A minibinder for Campylobacter thioredoxin

The binder covers a patch of Campylobacter thioredoxin made mostly of loops, where a tryptophan, a proline, a phenylalanine and an isoleucine lie among charged side chains. Every structure and binding effect described here comes from calculation, not measurement.

Target sequence: MEHLNVSNFDAKIANGASLVAFGAPWCKDCAVAKPLLEKLAGEIGDKINFYGVNFDTEESLKDKLNIRRIPTIIFYKDGKEVGERLVEPNNYEKIKSAASVLL

Starting binder sequence: GKSPKEIIRERMVDNVIPWLHYVAEEDPNITKEEAEKKGIKLAKKLKDYYGVDSLQEVIDLVGEAMEKNPHIYMKNQ

Here is the predicted structure of the unmutated complex.
Amino acid sequence: MEHLNVSNFDAKIANGASLVAFGAPWCKDCAVAKPLLEKLAGEIGDKINFYGVNFDTEESLKDKLNIRRIPTIIFYKDGKEVGERLVEPNNYEKIKSAASVLL
Amino acid sequence: GKSPKEIIRERMVDNVIPWLHYVAEEDPNITKEEAEKKGIKLAKKLKDYYGVDSLQEVIDLVGEAMEKNPHIYMKNQ
């Protein structure tokens, strides 16, 4: 999973469909979500982009987007946030269902 | 049940395990001293994330969890 930073974030999400996951290496709930996101990427990764953002190092991104809890999953279509954010998701079908807004 | 403070402490401790796996993966030959320094950095992040008043309390919690789990990050020593 490619990780974004403040310098490339806007360019990477500007076109197409993107799932962006904010997380951190210390985050237990992120470790739970990771295999679920990997499974989803195996199923639809040819249709949408999967990106990560490091919550610890990307202070300006988390402040601009008001990320308070991790993992937080945000969906983008052509540079615009769509659907509902997922905060601390731990269920594959919920993640897959929310991601369907991009398909 | 558990008090809000107890719940927060447990949640902070739960983060140490996946963090130890990450540390060991990034530096399989990490020394105990280096790992302890990284543990203090983790404690600062957890303190801020969970809004805990005492940094020393979080440092102690992280240190205890690390001492209980040397097999995760010291396995190549």

On the target, P25, W26, C27, F55, D56, R68, R69, I70 and E88 lie in loops, and K28 lies in a helix. Mutations always refer to the binder. Each design is made from, and compared with, the best design so far, called the parent.

1. Y49, in binder helix 2, rests against target W26, F55, R69 and I70 and hydrogen-bonds to the I70 backbone. What does Y49E do? Prediction: It is strongly disfavored by the calculation, which finds no reliable placement for the binder. Glutamate probably cannot replace the broad packing surface of the ring, even with a target arginine nearby.

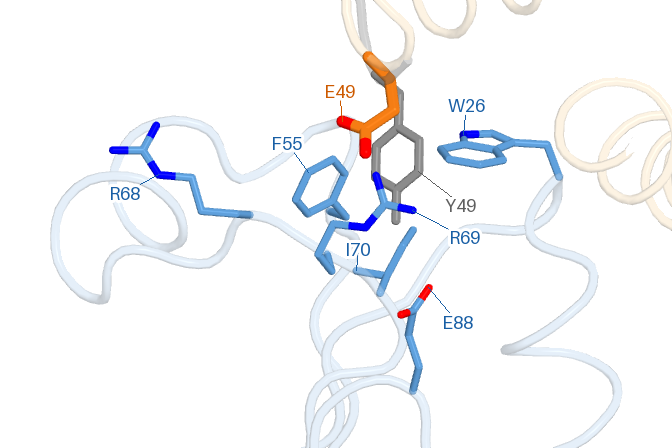
Y49E overlaid on the parent's pose, with the old side chain gray, the new one orange, and target W26, F55, R69 and I70 among the blue residues. In every panel, a dashed line is a polar contact in that particular model; the text follows the consensus of the predictions, so the two can differ.

2. How does Y49W fare, putting a larger aromatic group in place of the tyrosine that meets target W26, F55, R69 and I70? Prediction: It underperforms badly in silico. The binding arrangement is uncertain, but the result suggests that aromatic character alone is insufficient and that shape or hydrogen-bond geometry matters.

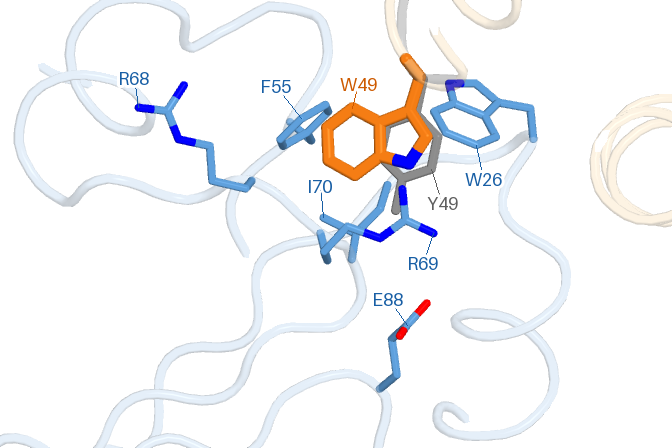
Y49W overlaid on the parent's pose, beside target W26, F55, R69 and I70.

3. N15, in binder helix 1, touches target W26 and hydrogen-bonds to the backbone of target K28. What follows from N15Y? Prediction: The mutation is predicted to diminish binding sharply, and no dependable complex emerges. A bulky ring may not fit where a small amide approaches the target backbone.

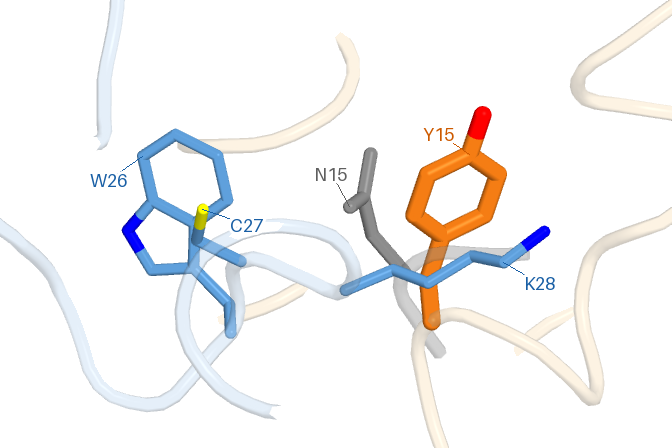
N15Y with target W26, C27 and K28.

4. Binder R11, in helix 1, forms salt bridges with target D29 and E88 while lying near the like charge of R69. Binder N15 and, in helix 2, L42 both touch target W26. What is the effect of R11G+N15K+L42F? Prediction: The calculation heavily disfavors this design and cannot place it with confidence. Glycine removes a charged side chain and may loosen the helix, while lysine and phenylalanine add bulk, but their effects cannot be separated.

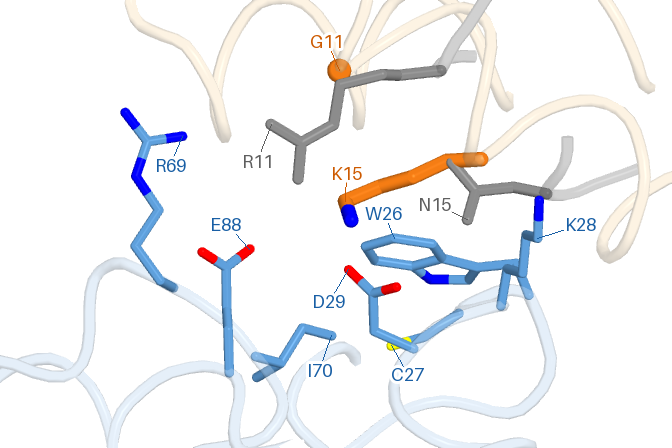
R11G and N15K with target W26, K28, D29, R69 and E88.

5. W19, in binder helix 1, lies against target W26. What happens with W19F? Prediction: It outperforms the parent in silico and is carried forward. F19 keeps the contact with target W26, and binder P18 now reaches that residue too. The smaller ring may let the helix settle differently around the tryptophan.

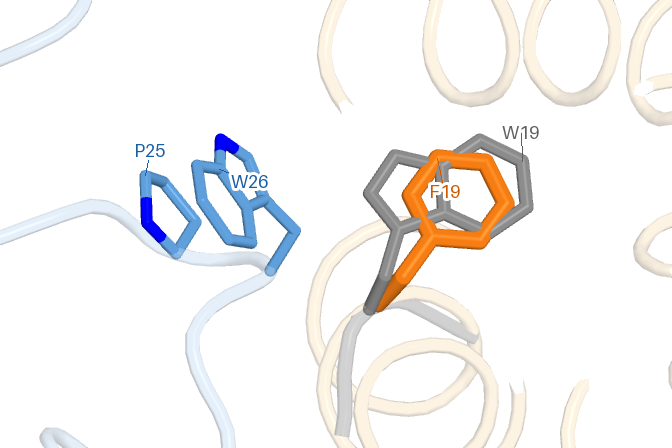
W19F with target P25 and W26.

6. In this parent, binder Y49 keeps its earlier contacts and also hydrogen-bonds through its own backbone to target R69. How does Y49V compare? Prediction: A large loss of binding is predicted, with no well-defined docking. Valine is hydrophobic, but it is probably too short to span target W26, F55 and I70, and its side chain cannot hydrogen-bond.

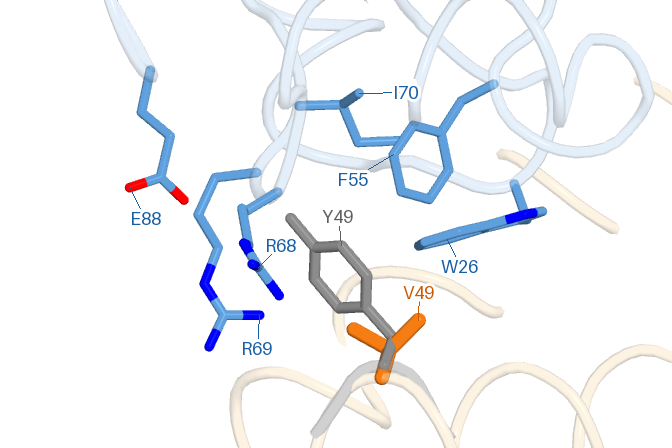
Y49V overlaid on the parent's pose, beside target W26, F55, R69 and I70.

7. L46, in binder helix 2, leans on target W26. What does L46P bring? Prediction: It is strongly disfavored by the calculation, and the binder's position is left unresolved. Proline lacks the backbone hydrogen that a helix uses, so it may distort the segment carrying binder Y49 as well as remove the leucine's packing.

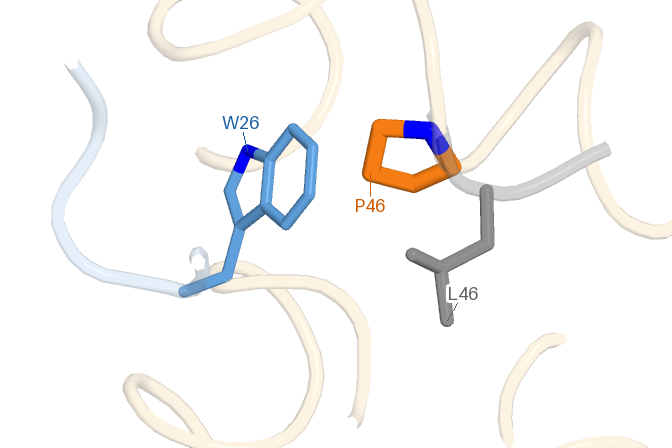
L46P overlaid on the parent's pose, beside target W26.

8. Binder N15 meets target W26 and the K28 backbone, binder K45 in helix 2 forms a salt bridge with target D56, and binder L46 touches W26. How does N15D+K45R+L46M fare? Prediction: It underperforms by a wide margin in silico. D15 and R45 preserve the old contacts, whereas M46 makes no lasting contact with the target. Lost packing against W26 is a plausible cause, though the other mutations may contribute.

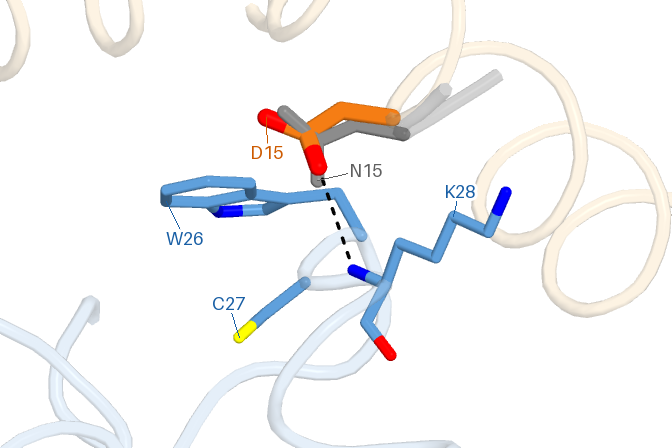
N15D with target W26, C27 and K28.

9. In binder helix 1, D14 touches target K28, P18 touches target W26 and K28, and F19 touches W26. What comes of D14E+P18V+F19W? Prediction: The combination is predicted to boost binding greatly and becomes the parent. E14 adds a salt bridge to K28, V18 contacts both W26 and K28, and the restored W19 stays against W26. The new charge pair could help, as could a more regular helix without proline, but this design alone cannot assign the credit.

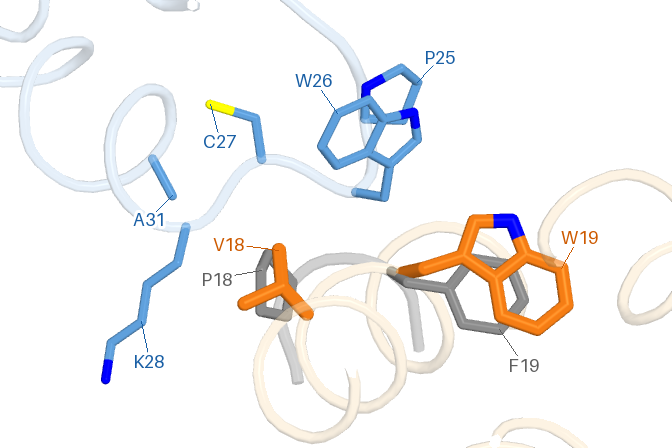
P18V and F19W with target P25, W26, C27, K28 and A31.

10. Binder Y49 still sits against target W26, F55, R69 and I70, with a hydrogen bond to the I70 backbone. What happens when Y49F removes its hydroxyl? Prediction: The calculation strongly disfavors it. F49 retains packing with W26, F55 and I70 but loses the hydrogen bond and the R69 contact. The hydroxyl therefore appears to be an important anchor, consistent with the other replacements at this position.

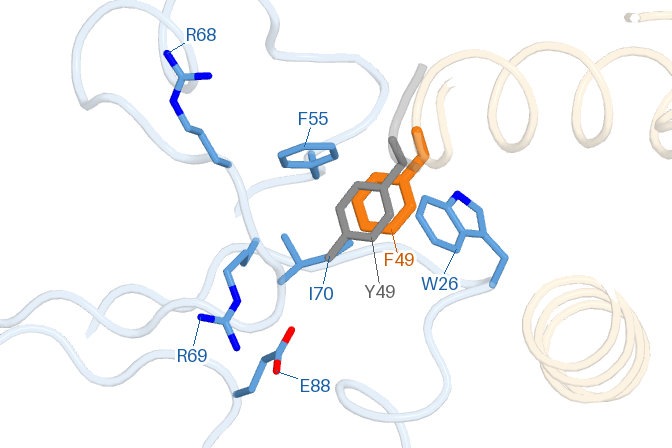
Y49F with target W26, F55, R69 and I70.

11. In this parent, binder N15 touches target W26 and hydrogen-bonds to its backbone. Binder V18 contacts target W26 and K28, and binder L42 contacts W26. What does N15E+V18G+L42F do? Prediction: It is predicted to diminish binding substantially. E15 and F42 both touch W26, and E15 hydrogen-bonds to the K28 backbone instead. G18 only grazes target P25 and W26, and binder L46 loses its W26 contact. Looser packing around the tryptophan may explain the result, without singling out a mutation.

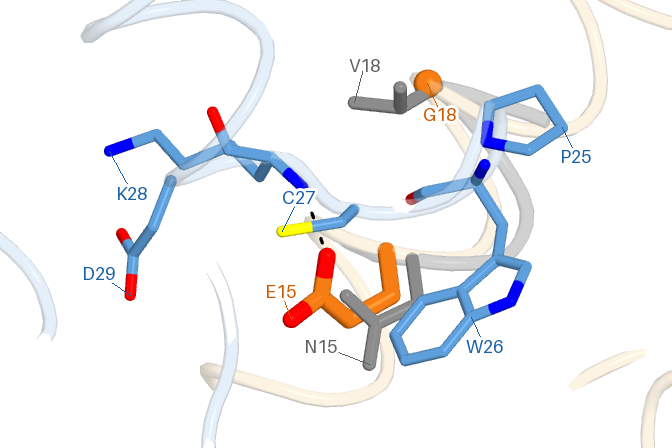
N15E and V18G with target P25, W26, C27, K28 and D29.

12. Binder L46 lies against target W26, with target D56 nearby. How does L46K compare with the parent? Prediction: It underperforms severely in silico and yields no trustworthy bound structure. A flexible, charged side chain is probably a poor substitute for leucine against the tryptophan ring.

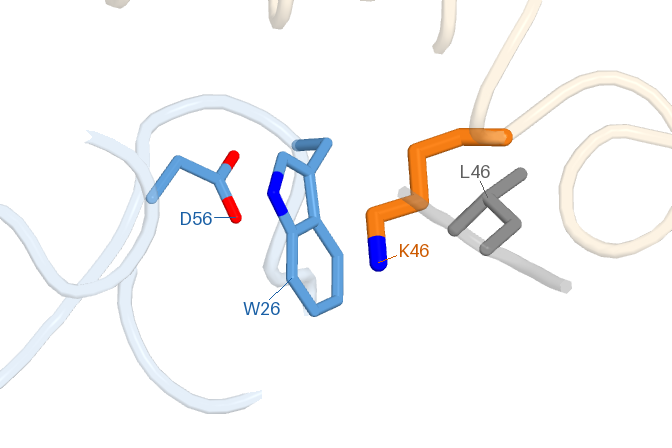
L46K with target W26 and D56.

13. Y50, in binder helix 2, makes only glancing contact with target R69. What is the effect of Y50L? Prediction: It is heavily disfavored by the calculation, which settles on no clear binding mode. So light a contact does not explain the loss. Y50 might instead support the binder's own fold.

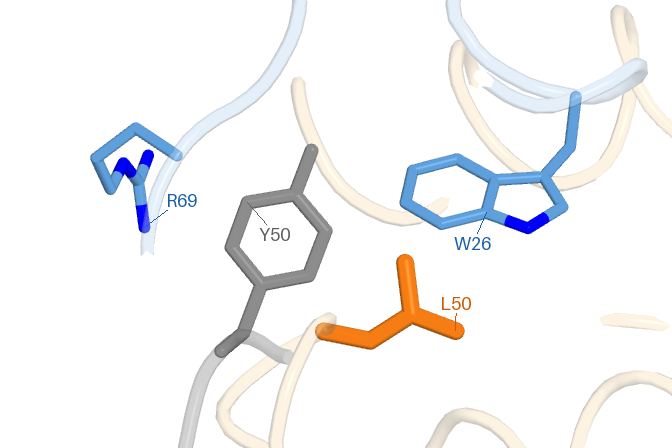
Y50L overlaid on the parent's pose, beside target W26 and R69.

14. Binder N15 and L46 both touch target W26, with N15 also bonding to its backbone, and binder K45 pairs with target D56. What follows from N15S+K45R+L46Y? Prediction: Binding is predicted to fall steeply. S15 hydrogen-bonds to the target K28 backbone, R45 keeps the salt bridge, and Y46 both touches W26 and bonds to its backbone. However, binder positions 15 and 18 no longer pack against W26, which may outweigh what the tyrosine adds.

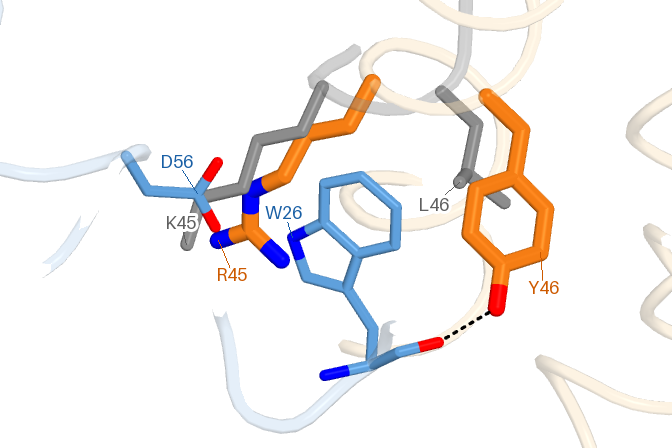
K45R and L46Y with target W26 and D56.

15. Binder E14 forms a salt bridge with target K28, while binder L42 and L46 rest on target W26. How does E14D+L42F+L46R fare? Prediction: It falls far behind the parent in silico. All these contacts persist, and R46 even adds a salt bridge to target D56, so the contacts offer no clear explanation.

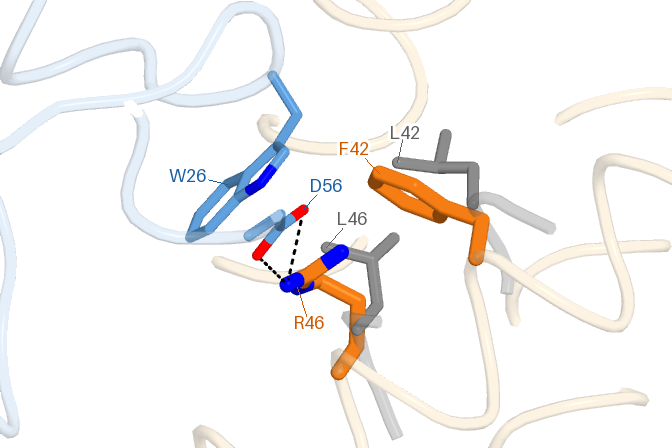
L42F and L46R with target W26 and D56.

16. What does E14D do alone, shortening the binder side chain that touches and pairs with target K28? Prediction: Computed binding is essentially unchanged, and the parent stays. D14 keeps both the packing and the salt bridge. This points to L42F, L46R or both as the source of the loss in design 15. This design also differs from the starting binder only by P18V, so that mutation likely supplies most of the gain in design 9.

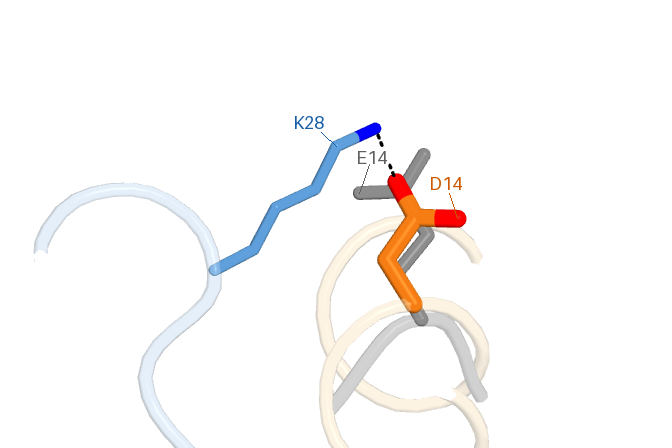
E14D with target K28.

17. Binder E14 pairs with target K28, whereas binder M66, in helix 3, and Y73, in a loop, have no persistent target contact. What comes of E14A+M66I+Y73W? Prediction: It performs about as well as the parent in silico and is not carried forward. A14 still touches K28 without a salt bridge, and I66 and W73 form no stable contacts. The salt bridge seems dispensable, unless the other mutations offset its loss.

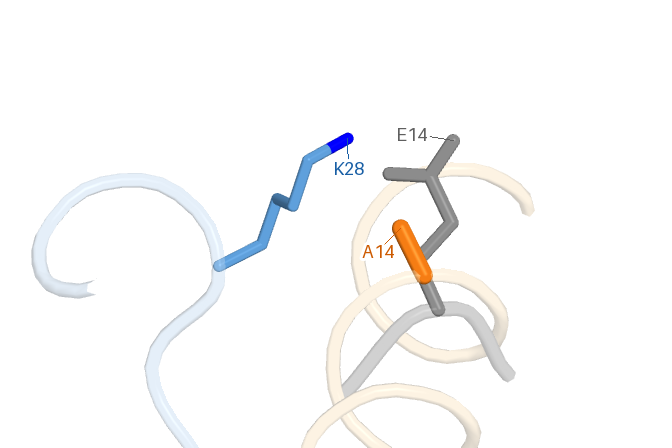
E14A with target K28.

The best design overall is design 9, which the calculation strongly favors over the starting binder. Because position 19 returns to tryptophan, its net change is D14E+P18V, and its interface is modelled with confidence.

Final binder sequence: GKSPKEIIRERMVENVIVWLHYVAEEDPNITKEEAEKKGIKLAKKLKDYYGVDSLQEVIDLVGEAMEKNPHIYMKNQ

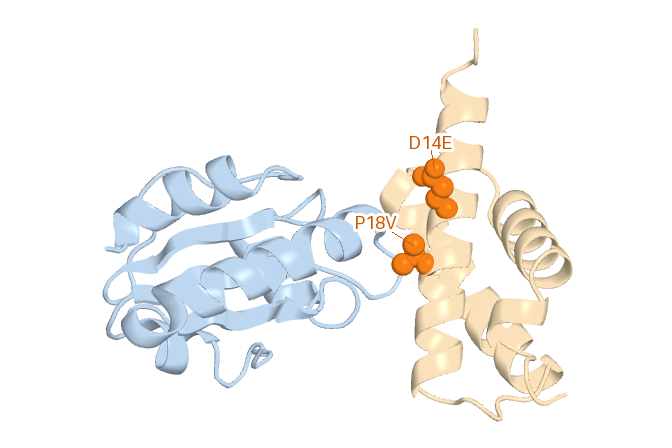
The final complex, with the target pale blue, the binder pale orange, and the side chains changed by D14E+P18V as orange spheres.

The predictions favor a binder that surrounds target W26 from two helices, using N15, V18 and W19 on helix 1 and L42, L46 and Y49 on helix 2. Binder position 49 calls for tyrosine, whose ring packs against target W26, F55 and I70 while its hydroxyl appears to bond to the I70 backbone. Valine is preferred to proline at position 18. Among the residues tried, the small, neutral asparagine does best at 15 and leucine at 42 and 46, although position 42 is only changed alongside others. Position 19 accommodates either aromatic residue tried, with phenylalanine favored beside P18 and untested beside V18.

Around this core, binder position 14 seems tolerant, while Y50 is worth keeping despite its light contact. Binder Y22 covers target P25 and binder K45 pairs with target D56, though neither is tested alone. The predictions argue against replacing Y49, placing a bulky ring at 15, or putting proline or lysine at 46. They also suggest that an extra salt bridge or hydrogen bond is no substitute for a close fit around target W26.